Biochemist: The target is an N-acetyltransferase domain-containing protein, or one domain of it: MNSEAKQLFYHLCQQYDALSQDLESRAFPEFSETITHPLGHCFVRCPVGSQRFSIVAVNFSPSVRGQGVLTAFIDYIKSHPYHYQGVEVAIIENKSLAKRLLSLGWKYKSLFSKIFFANKPTLVKDFQSA

The starting design is a 65-residue minibinder: QPEFSSEKYRKQFELDGKKIQIEIHKVTDPGEKKIRYMVVIYVYDPKNPEKSKEPLYLGIYDEYF

Structure prediction before any mutation:
């Protein structure tokens, strides 16, 4: 990763940790947040319960694309799972990203989504059981 | 260099014993000359917690400038 991509990656990880630790104090079971950095953003859903951390509508500056930032962020989440049972990448507009995730063993969230929303799929990967 | 920026609005209230959370997230993408709005509605029903696992509504709307 180049220096800009590393800066974006560290910011995503820092925000993920902050959001995930803060859930213990919340009264409401789920909320969402836009993680914003000068070089990119993503919309995330942070459920309180044992559900999936959801990454939605990812958009990175061209200067940091193709650097493995999203993959590294997902690997970070897997290593720091908190209460989540897995990861979801939702409403994927980039076909090469969707193909890569499928090749890595990610699954469609539902059969309905696979058939009727093939252009913008939602893919999931659950962590292994403790 | 133009940079991404965002704003958010979040409101929580109760209606008929259910907790409702409405969120509107606005992201300005100057590179695409685009503003993206993401609207999320959560409903938590303590009598039916299994039905509260997914948002009631999640929509994305793009405006170009």
């Amino acid at each position: 990763m180049n220096s800009e991509a590393k800066q974006l990656f560290y910011h995503l990880c820092q925000q993920y940790d902050a959001l995930s630790q803060d859930l213990e104090s919340r009264a409401f079971p789920e909320f969402s947040e836009t993680i914003t950095h000068p070089l990119g953003h993503c919309f995330v859903r942070c459920p309180v319960g044992s559900q999936r951390f959801s990454i939605v509508a990812v958009n990175f500056s061209p200067s940091v694309r193709g650097q493995g930032v999203l993959t590294a962020f997902i690997d970070y989440i897997k290593s720091h799972p908190y209460h989540y049972q897995g990861v979801e990448v939702a409403i994927i507009e980039n076909k090469s990203l969707a193909k890569r995730l499928l090749s890595l063993g990610w699954k469609y969230k539902s059969l309905f989504s696979k058939i009727f929303f093939a252009n913008k799929p939602t893919l999931v990967k659950d962590f292994q059981s403790a | 260099q133009p940079e991404f920026s965002s704003e958010k609005y979040r409101k929580q209230f109760e209606l008929d014993g259910k907790k409702i959370q409405i969120e509107i997230h606005k992201v300005t993408d100057p590179g695409e000359k685009k503003i993206r709005y993401m609207v999320v509605i959560y409903v938590y029903d303590p009598k039916n917690p299994e039905k509260s696992k997914e948002p009631l509504y999640l929509g994305i709307y793009d405006e170009y400038f």

How does it sit?

Structural biologist: Its sheet lies against the target's strands around Ser32 and Phe43, reaching from target Phe28 to His41 and Asn59. These structures and all the binding outcomes are computed, not measured.

Biochemist: Binder Gln21 rests against target Phe28. Would p.Gln21Arg change binding?

Structural biologist: Yes, it is predicted to strengthen it, making this our template, the design that subsequent substitutions build on. Arginine still meets target Phe28, and binder Tyr42 gains packing against target Ser32, so the benefit may be indirect.

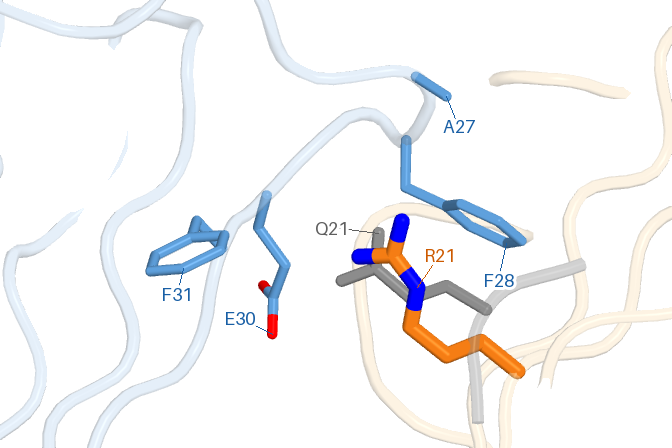
The p.Gln21Arg site, with the old side chain gray, the new orange, and target residues including Phe28 blue. In every panel, a dashed line is a polar contact in that particular model; the text follows the consensus of the predictions, so the two can differ.

Biochemist: Binder Tyr42 hydrogen-bonds to target Glu30 and Ser32, while Glu54 pairs with target Arg45 and Lys109. What follows from p.Tyr42Phe + p.Glu54Asp?

Structural biologist: Predicted binding weakens. Aspartate keeps both salt bridges, so the lost hydroxyl bonds are the likelier cause.

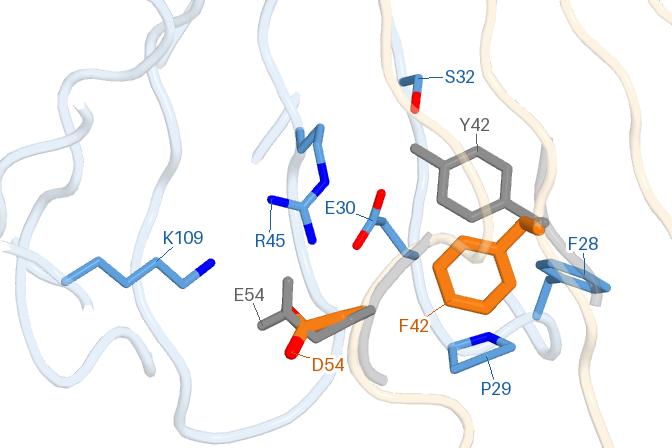
p.Tyr42Phe + p.Glu54Asp with target Glu30, Ser32, Arg45 and Lys109.

Biochemist: Binder Ser6 bonds to target Thr36, Glu32 grazes target Arg65, and Val40 and Leu58 touch target Phe43. Would p.Ser6Lys + p.Glu32Ser + p.Val40Thr + p.Leu58Glu beat the template?

Structural biologist: It is expected to fall short. Binder Thr40 loses contact, and Glu58 pairs with target Arg45 but approaches the target's negative Glu88. Giving up hydrophobic packing probably hurts.

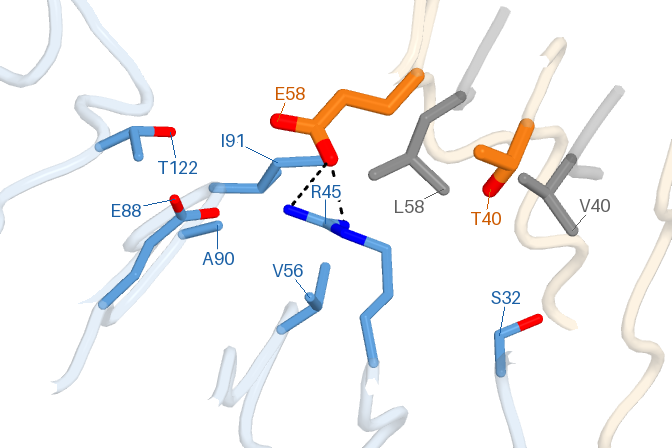
p.Leu58Glu + p.Val40Thr with target Arg45, Val56, Glu88 and Ile91.

Biochemist: Binder His25 bonds to target Thr34 and, like Met38, touches target Phe43. Explain what p.His25Asn + p.Met38Tyr does.

Structural biologist: It impairs modelled binding. Asparagine bonds to target Ser32 and Thr34, and tyrosine to target His41, but binder Arg10 loses its links to target Ser32 and Glu33, perhaps outweighing those gains.

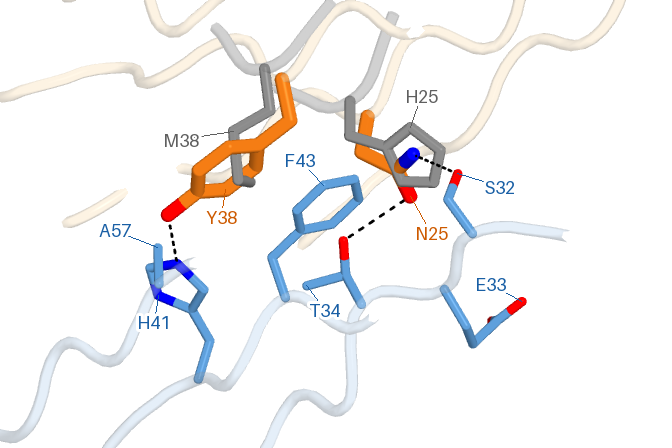
p.His25Asn + p.Met38Tyr with target Ser32, Thr34, His41 and Phe43.

Biochemist: Binder Glu3 touches target Pro38, Lys8 pairs with target Glu33, and Ile20 skims target Phe28. Is binding preserved, improved or reduced by p.Glu3Trp + p.Lys8Glu + p.Ile20Ala + p.His25Asn?

Structural biologist: Greatly reduced, in the prediction. Tryptophan takes over target Asn59 and Ser61 from binder Phe4, and the new glutamate faces target Glu33, plausibly turning attraction into repulsion.

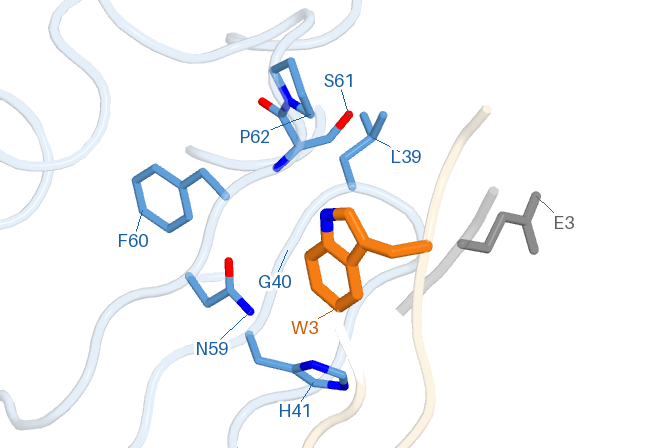
p.Glu3Trp with target His41, Asn59, Phe60 and Ser61.

Biochemist: Binder Gln1 and Ile20 hardly engage, whereas Arg21 meets target Phe28 and Val40 meets target Phe43. Will binding loosen after p.Gln1Tyr + p.Ile20Tyr + p.Arg21Trp + p.Val40Tyr?

Structural biologist: Yes, it is predicted to. Binder Tyr40 lies against target Ser32 and Arg45 instead, while binder Arg10 and Tyr42 lose contacts. The added bulk may disturb the fit.

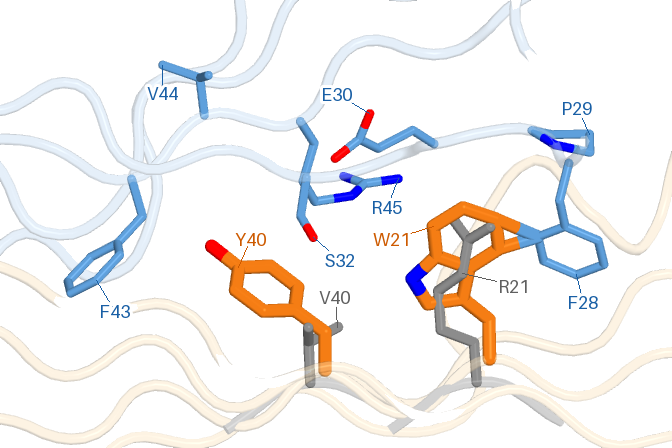
p.Arg21Trp + p.Val40Tyr with target Phe28, Ser32, Phe43 and Arg45.

Biochemist: Binder Lys53 contacts target Gln51, beside the salt bridges of binder Glu54. Would p.Ile20Leu + p.Arg21Trp + p.Lys53His + p.Glu54Tyr bind differently?

Structural biologist: Yes, far more weakly, as modelled. Histidine adds contacts, but tyrosine makes no stable ones, and binder Arg10 lets go of target Glu33. Lost charge pairing probably contributes.

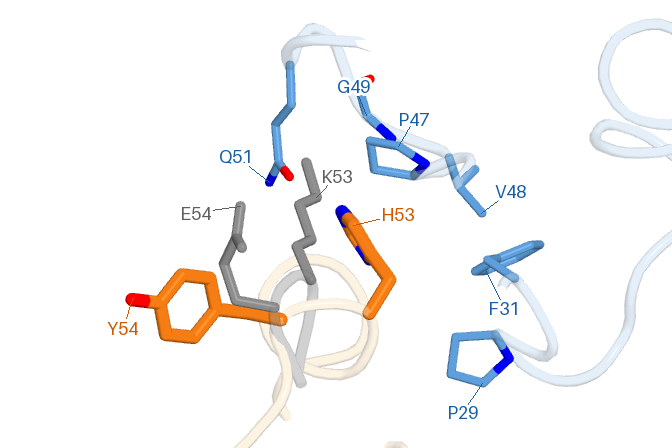
p.Lys53His + p.Glu54Tyr near target Phe31, Gly49 and Gln51, with the old binder overlaid on the new pose.

Biochemist: Returning to binder Tyr42 and its hydrogen bonds, what consequence does p.Tyr42Phe have alone?

Structural biologist: Computed binding becomes weaker. The ring still touches target Phe28 and Glu30, suggesting that this template depends on the hydroxyl's bonds to target Glu30 and Ser32.

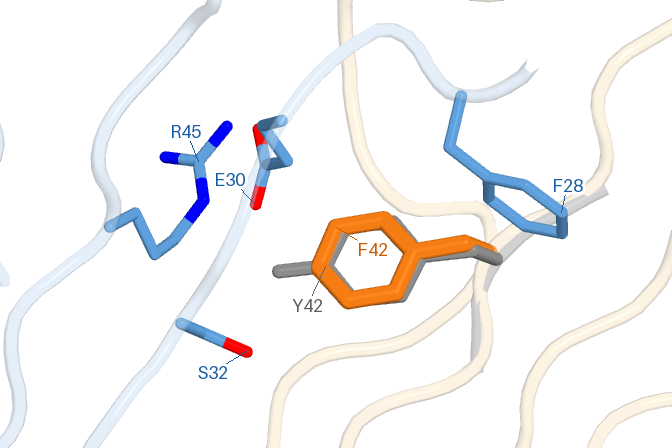
p.Tyr42Phe with target Phe28, Glu30 and Ser32.

Biochemist: Suppose binder His25, against target Glu33, Thr34 and Phe43, changes too. Would p.His25Asn + p.Tyr42Phe outdo the template?

Structural biologist: Most likely, the prediction says, and it becomes the template. Since p.Tyr42Phe alone loses, asparagine makes the difference here. It bonds to target Ser32 and Thr34, perhaps replacing the hydroxyl's hold on that serine. Its earlier appearances, both losses, retain binder Tyr42.

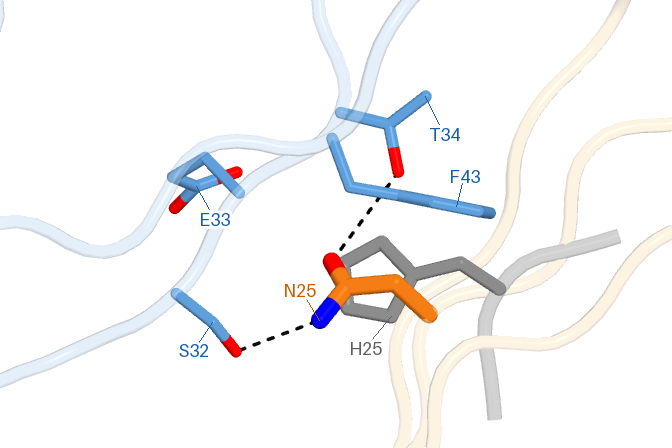
p.His25Asn with target Ser32, Glu33, Thr34 and Phe43.

Biochemist: Binder Met38 now touches target Phe43, Arg45 and Val56, while Lys53 brushes target Gln51. What does p.Met38Tyr + p.Lys53Tyr do?

Structural biologist: It impairs predicted binding. Binder Tyr53 meets target Gln51, and Tyr38 trades target Arg45 and Val56 for His41 and Ala57. A rigid ring may suit that patch less than a flexible chain.

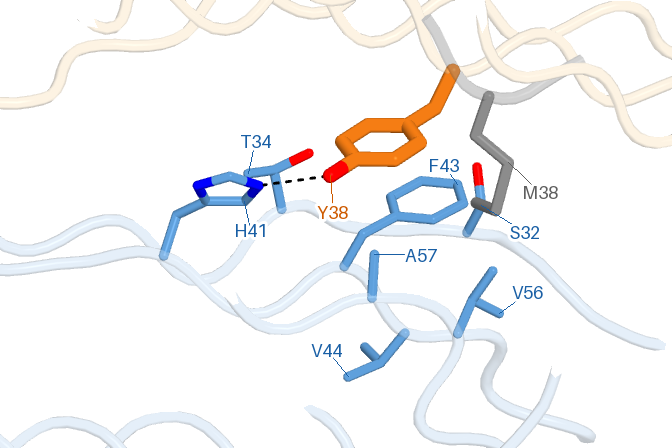
p.Met38Tyr with target His41, Phe43, Val56 and Ala57.

Biochemist: Binder Val27 nestles among target Thr34, His41 and Phe43; binder Asp29 barely engages and Glu32 is free. How does binding fare with p.Val27Thr + p.Asp29Asn + p.Glu32His + p.Met38Trp?

Structural biologist: It is predicted to drop sharply. No reliable bound arrangement emerges, so contacts cannot explain why.

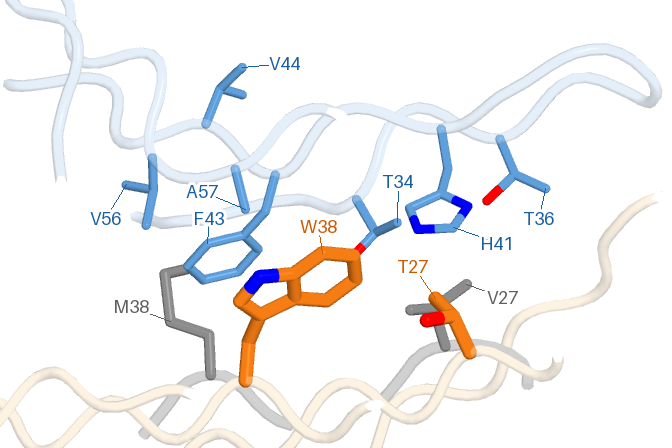
p.Met38Trp + p.Val27Thr with target Thr34, His41 and Phe43.

Biochemist: Unlike Val27, binder Arg10, Asp29 and Ser52 only graze the target. Will it be held less tightly after p.Arg10Gly + p.Val27Ala + p.Asp29Tyr + p.Ser52Asn?

Structural biologist: Yes, as computed. Tyrosine bonds to target His41, but alanine no longer reaches target Thr34, and glycine may loosen its strand.

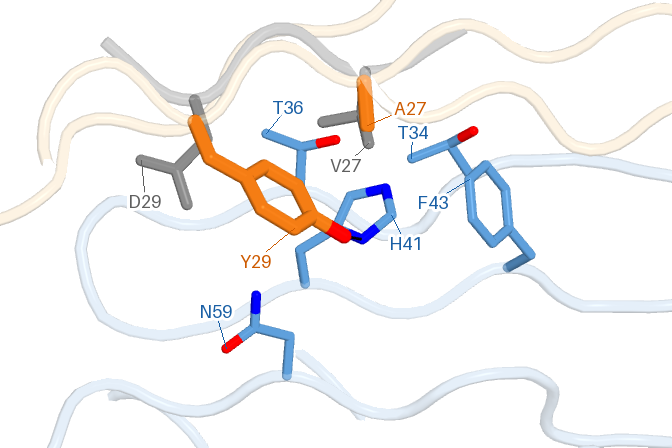
p.Val27Ala + p.Asp29Tyr with target Thr34, His41 and Phe43.

Biochemist: Binder Gln12 touches target Phe28 and Lys53 skims target Gln51; binder Tyr57 and Glu63 have no stable target partners. Would p.Gln12Asp + p.Lys53Tyr + p.Tyr57Phe + p.Glu63Lys alter binding?

Structural biologist: Yes, it is predicted to be much weaker. Aspartate leaves target Phe28, and binder Asn25 loses its bond to target Ser32, though this may not explain so large a drop.

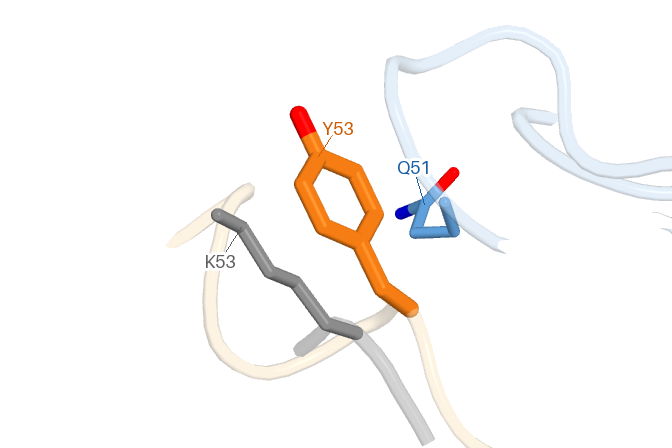
p.Lys53Tyr with target Gln51.

Biochemist: Binder Phe4 lies by target His37, Lys8 pairs with target Glu33, and Phe42 and Tyr44 cover target Phe28 and Pro29. What comes of p.Phe4His + p.Lys8Ser + p.Phe42Leu + p.Tyr44Val?

Structural biologist: Modelled binding strengthens, giving a new template. Histidine bonds to target His37's backbone and serine to target Glu33, while leucine and valine still touch target Pro29. Binder Arg10 regains target Ser32 and Glu33. These polar links may help, but no substitution is isolated.

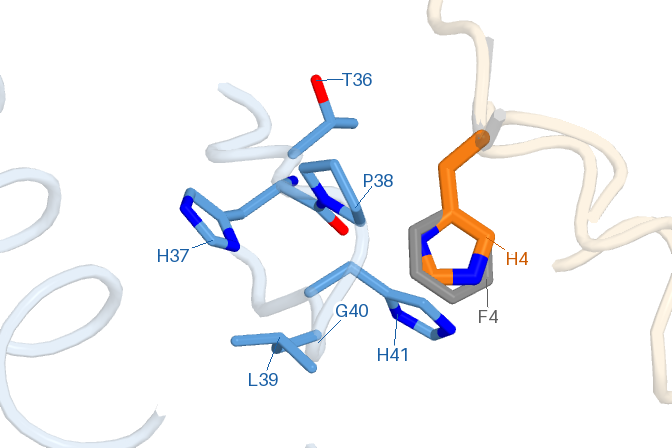
p.Phe4His with target Thr36, His37, Gly40 and His41.

Biochemist: Binder Asp29 bonds to target His41, Tyr37 grazes target Phe43, Leu42 meets target Pro29 and Glu30, and Ile60 covers target Phe43, Val56 and Ile91. Would p.Asp29Ala + p.Tyr37Glu + p.Leu42Asp + p.Ile60Val beat the template?

Structural biologist: It is expected to fall far short. The binder shifts, and its Asp42 pairs with target Arg45 but nears target Glu30. Valine loses the hydrophobic patch. Repulsion and lost packing could both contribute.

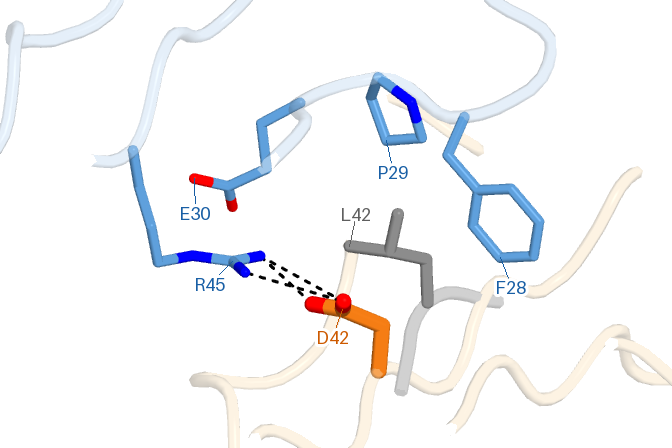
p.Leu42Asp with target Phe28, Glu30 and Arg45.

Biochemist: Binder Met38 still spans target Phe43, Arg45 and Val56. Explain the effect of p.Met38Leu.

Structural biologist: Predicted binding is essentially unchanged, so the template stays. Leucine keeps only target Phe43, which may be the contact that matters most here.

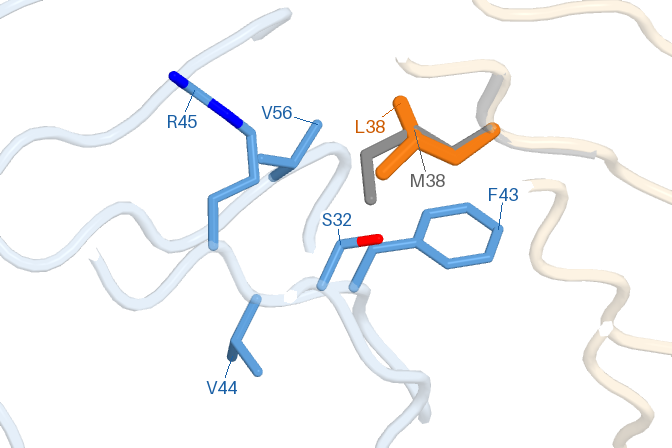
p.Met38Leu with target Phe43, Arg45 and Val56.

Biochemist: Binder Val27 sits among target Thr34, His41 and Phe43, and binder Glu54 pairs with target Lys109. Is binding preserved, improved or reduced following p.Val27Phe + p.Glu54Asp?

Structural biologist: Severely reduced, by prediction, with no dependable placement to interpret. Phenylalanine might be too large, but the aspartate cannot be cleared of blame.

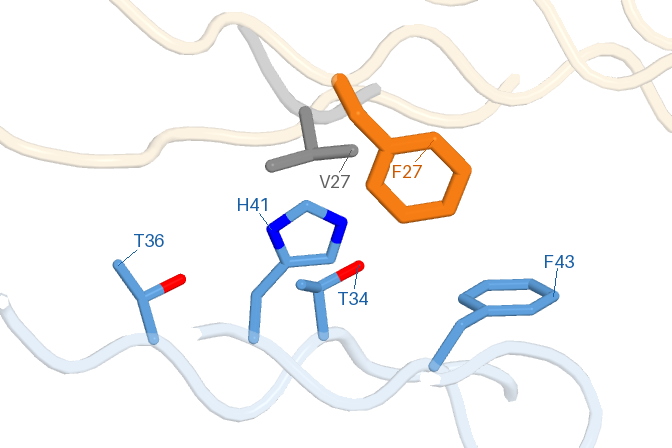
p.Val27Phe with target Thr34, Thr36, His41 and Phe43.

Biochemist: Which design is best overall?

Structural biologist: The one carrying p.Phe4His + p.Lys8Ser + p.Gln21Arg + p.His25Asn + p.Tyr42Leu + p.Tyr44Val. It has a confidently modelled interface and is predicted to bind far better than the start: QPEHSSESYRKQFELDGKKIRIEINKVTDPGEKKIRYMVVILVVDPKNPEKSKEPLYLGIYDEYF

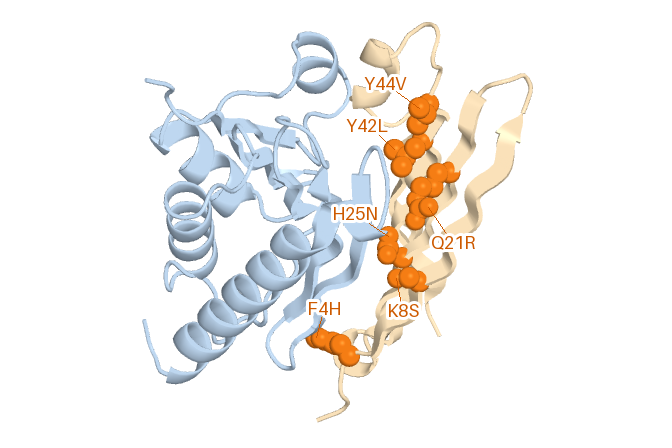
The final complex, with the target pale blue, the binder pale orange and substituted side chains as orange spheres.

Biochemist: What does this target want from a binder?

Structural biologist: The predictions favor moderately sized hydrophobic side chains around target Phe43: binder Val27, Ile60, and methionine or leucine at 38. Binder Leu42 and Val44 suffice around target Pro29, and arginine is preferred to glutamine at binder position 21.

They also favor polar partners from target Ser32 to His37, supplied by binder His4, Ser8, Arg10, Glu23 and Asn25, with salt bridges from binder Arg36 and Glu54 to target Glu93 and Lys109.

On the binder, they argue against removing the Tyr42 hydroxyl without Asn25. More tentatively, since these changes come in combinations, avoid aromatic rings at 27, 38 and 40, acids at 8, 42 and 58, and losing the charge at 54.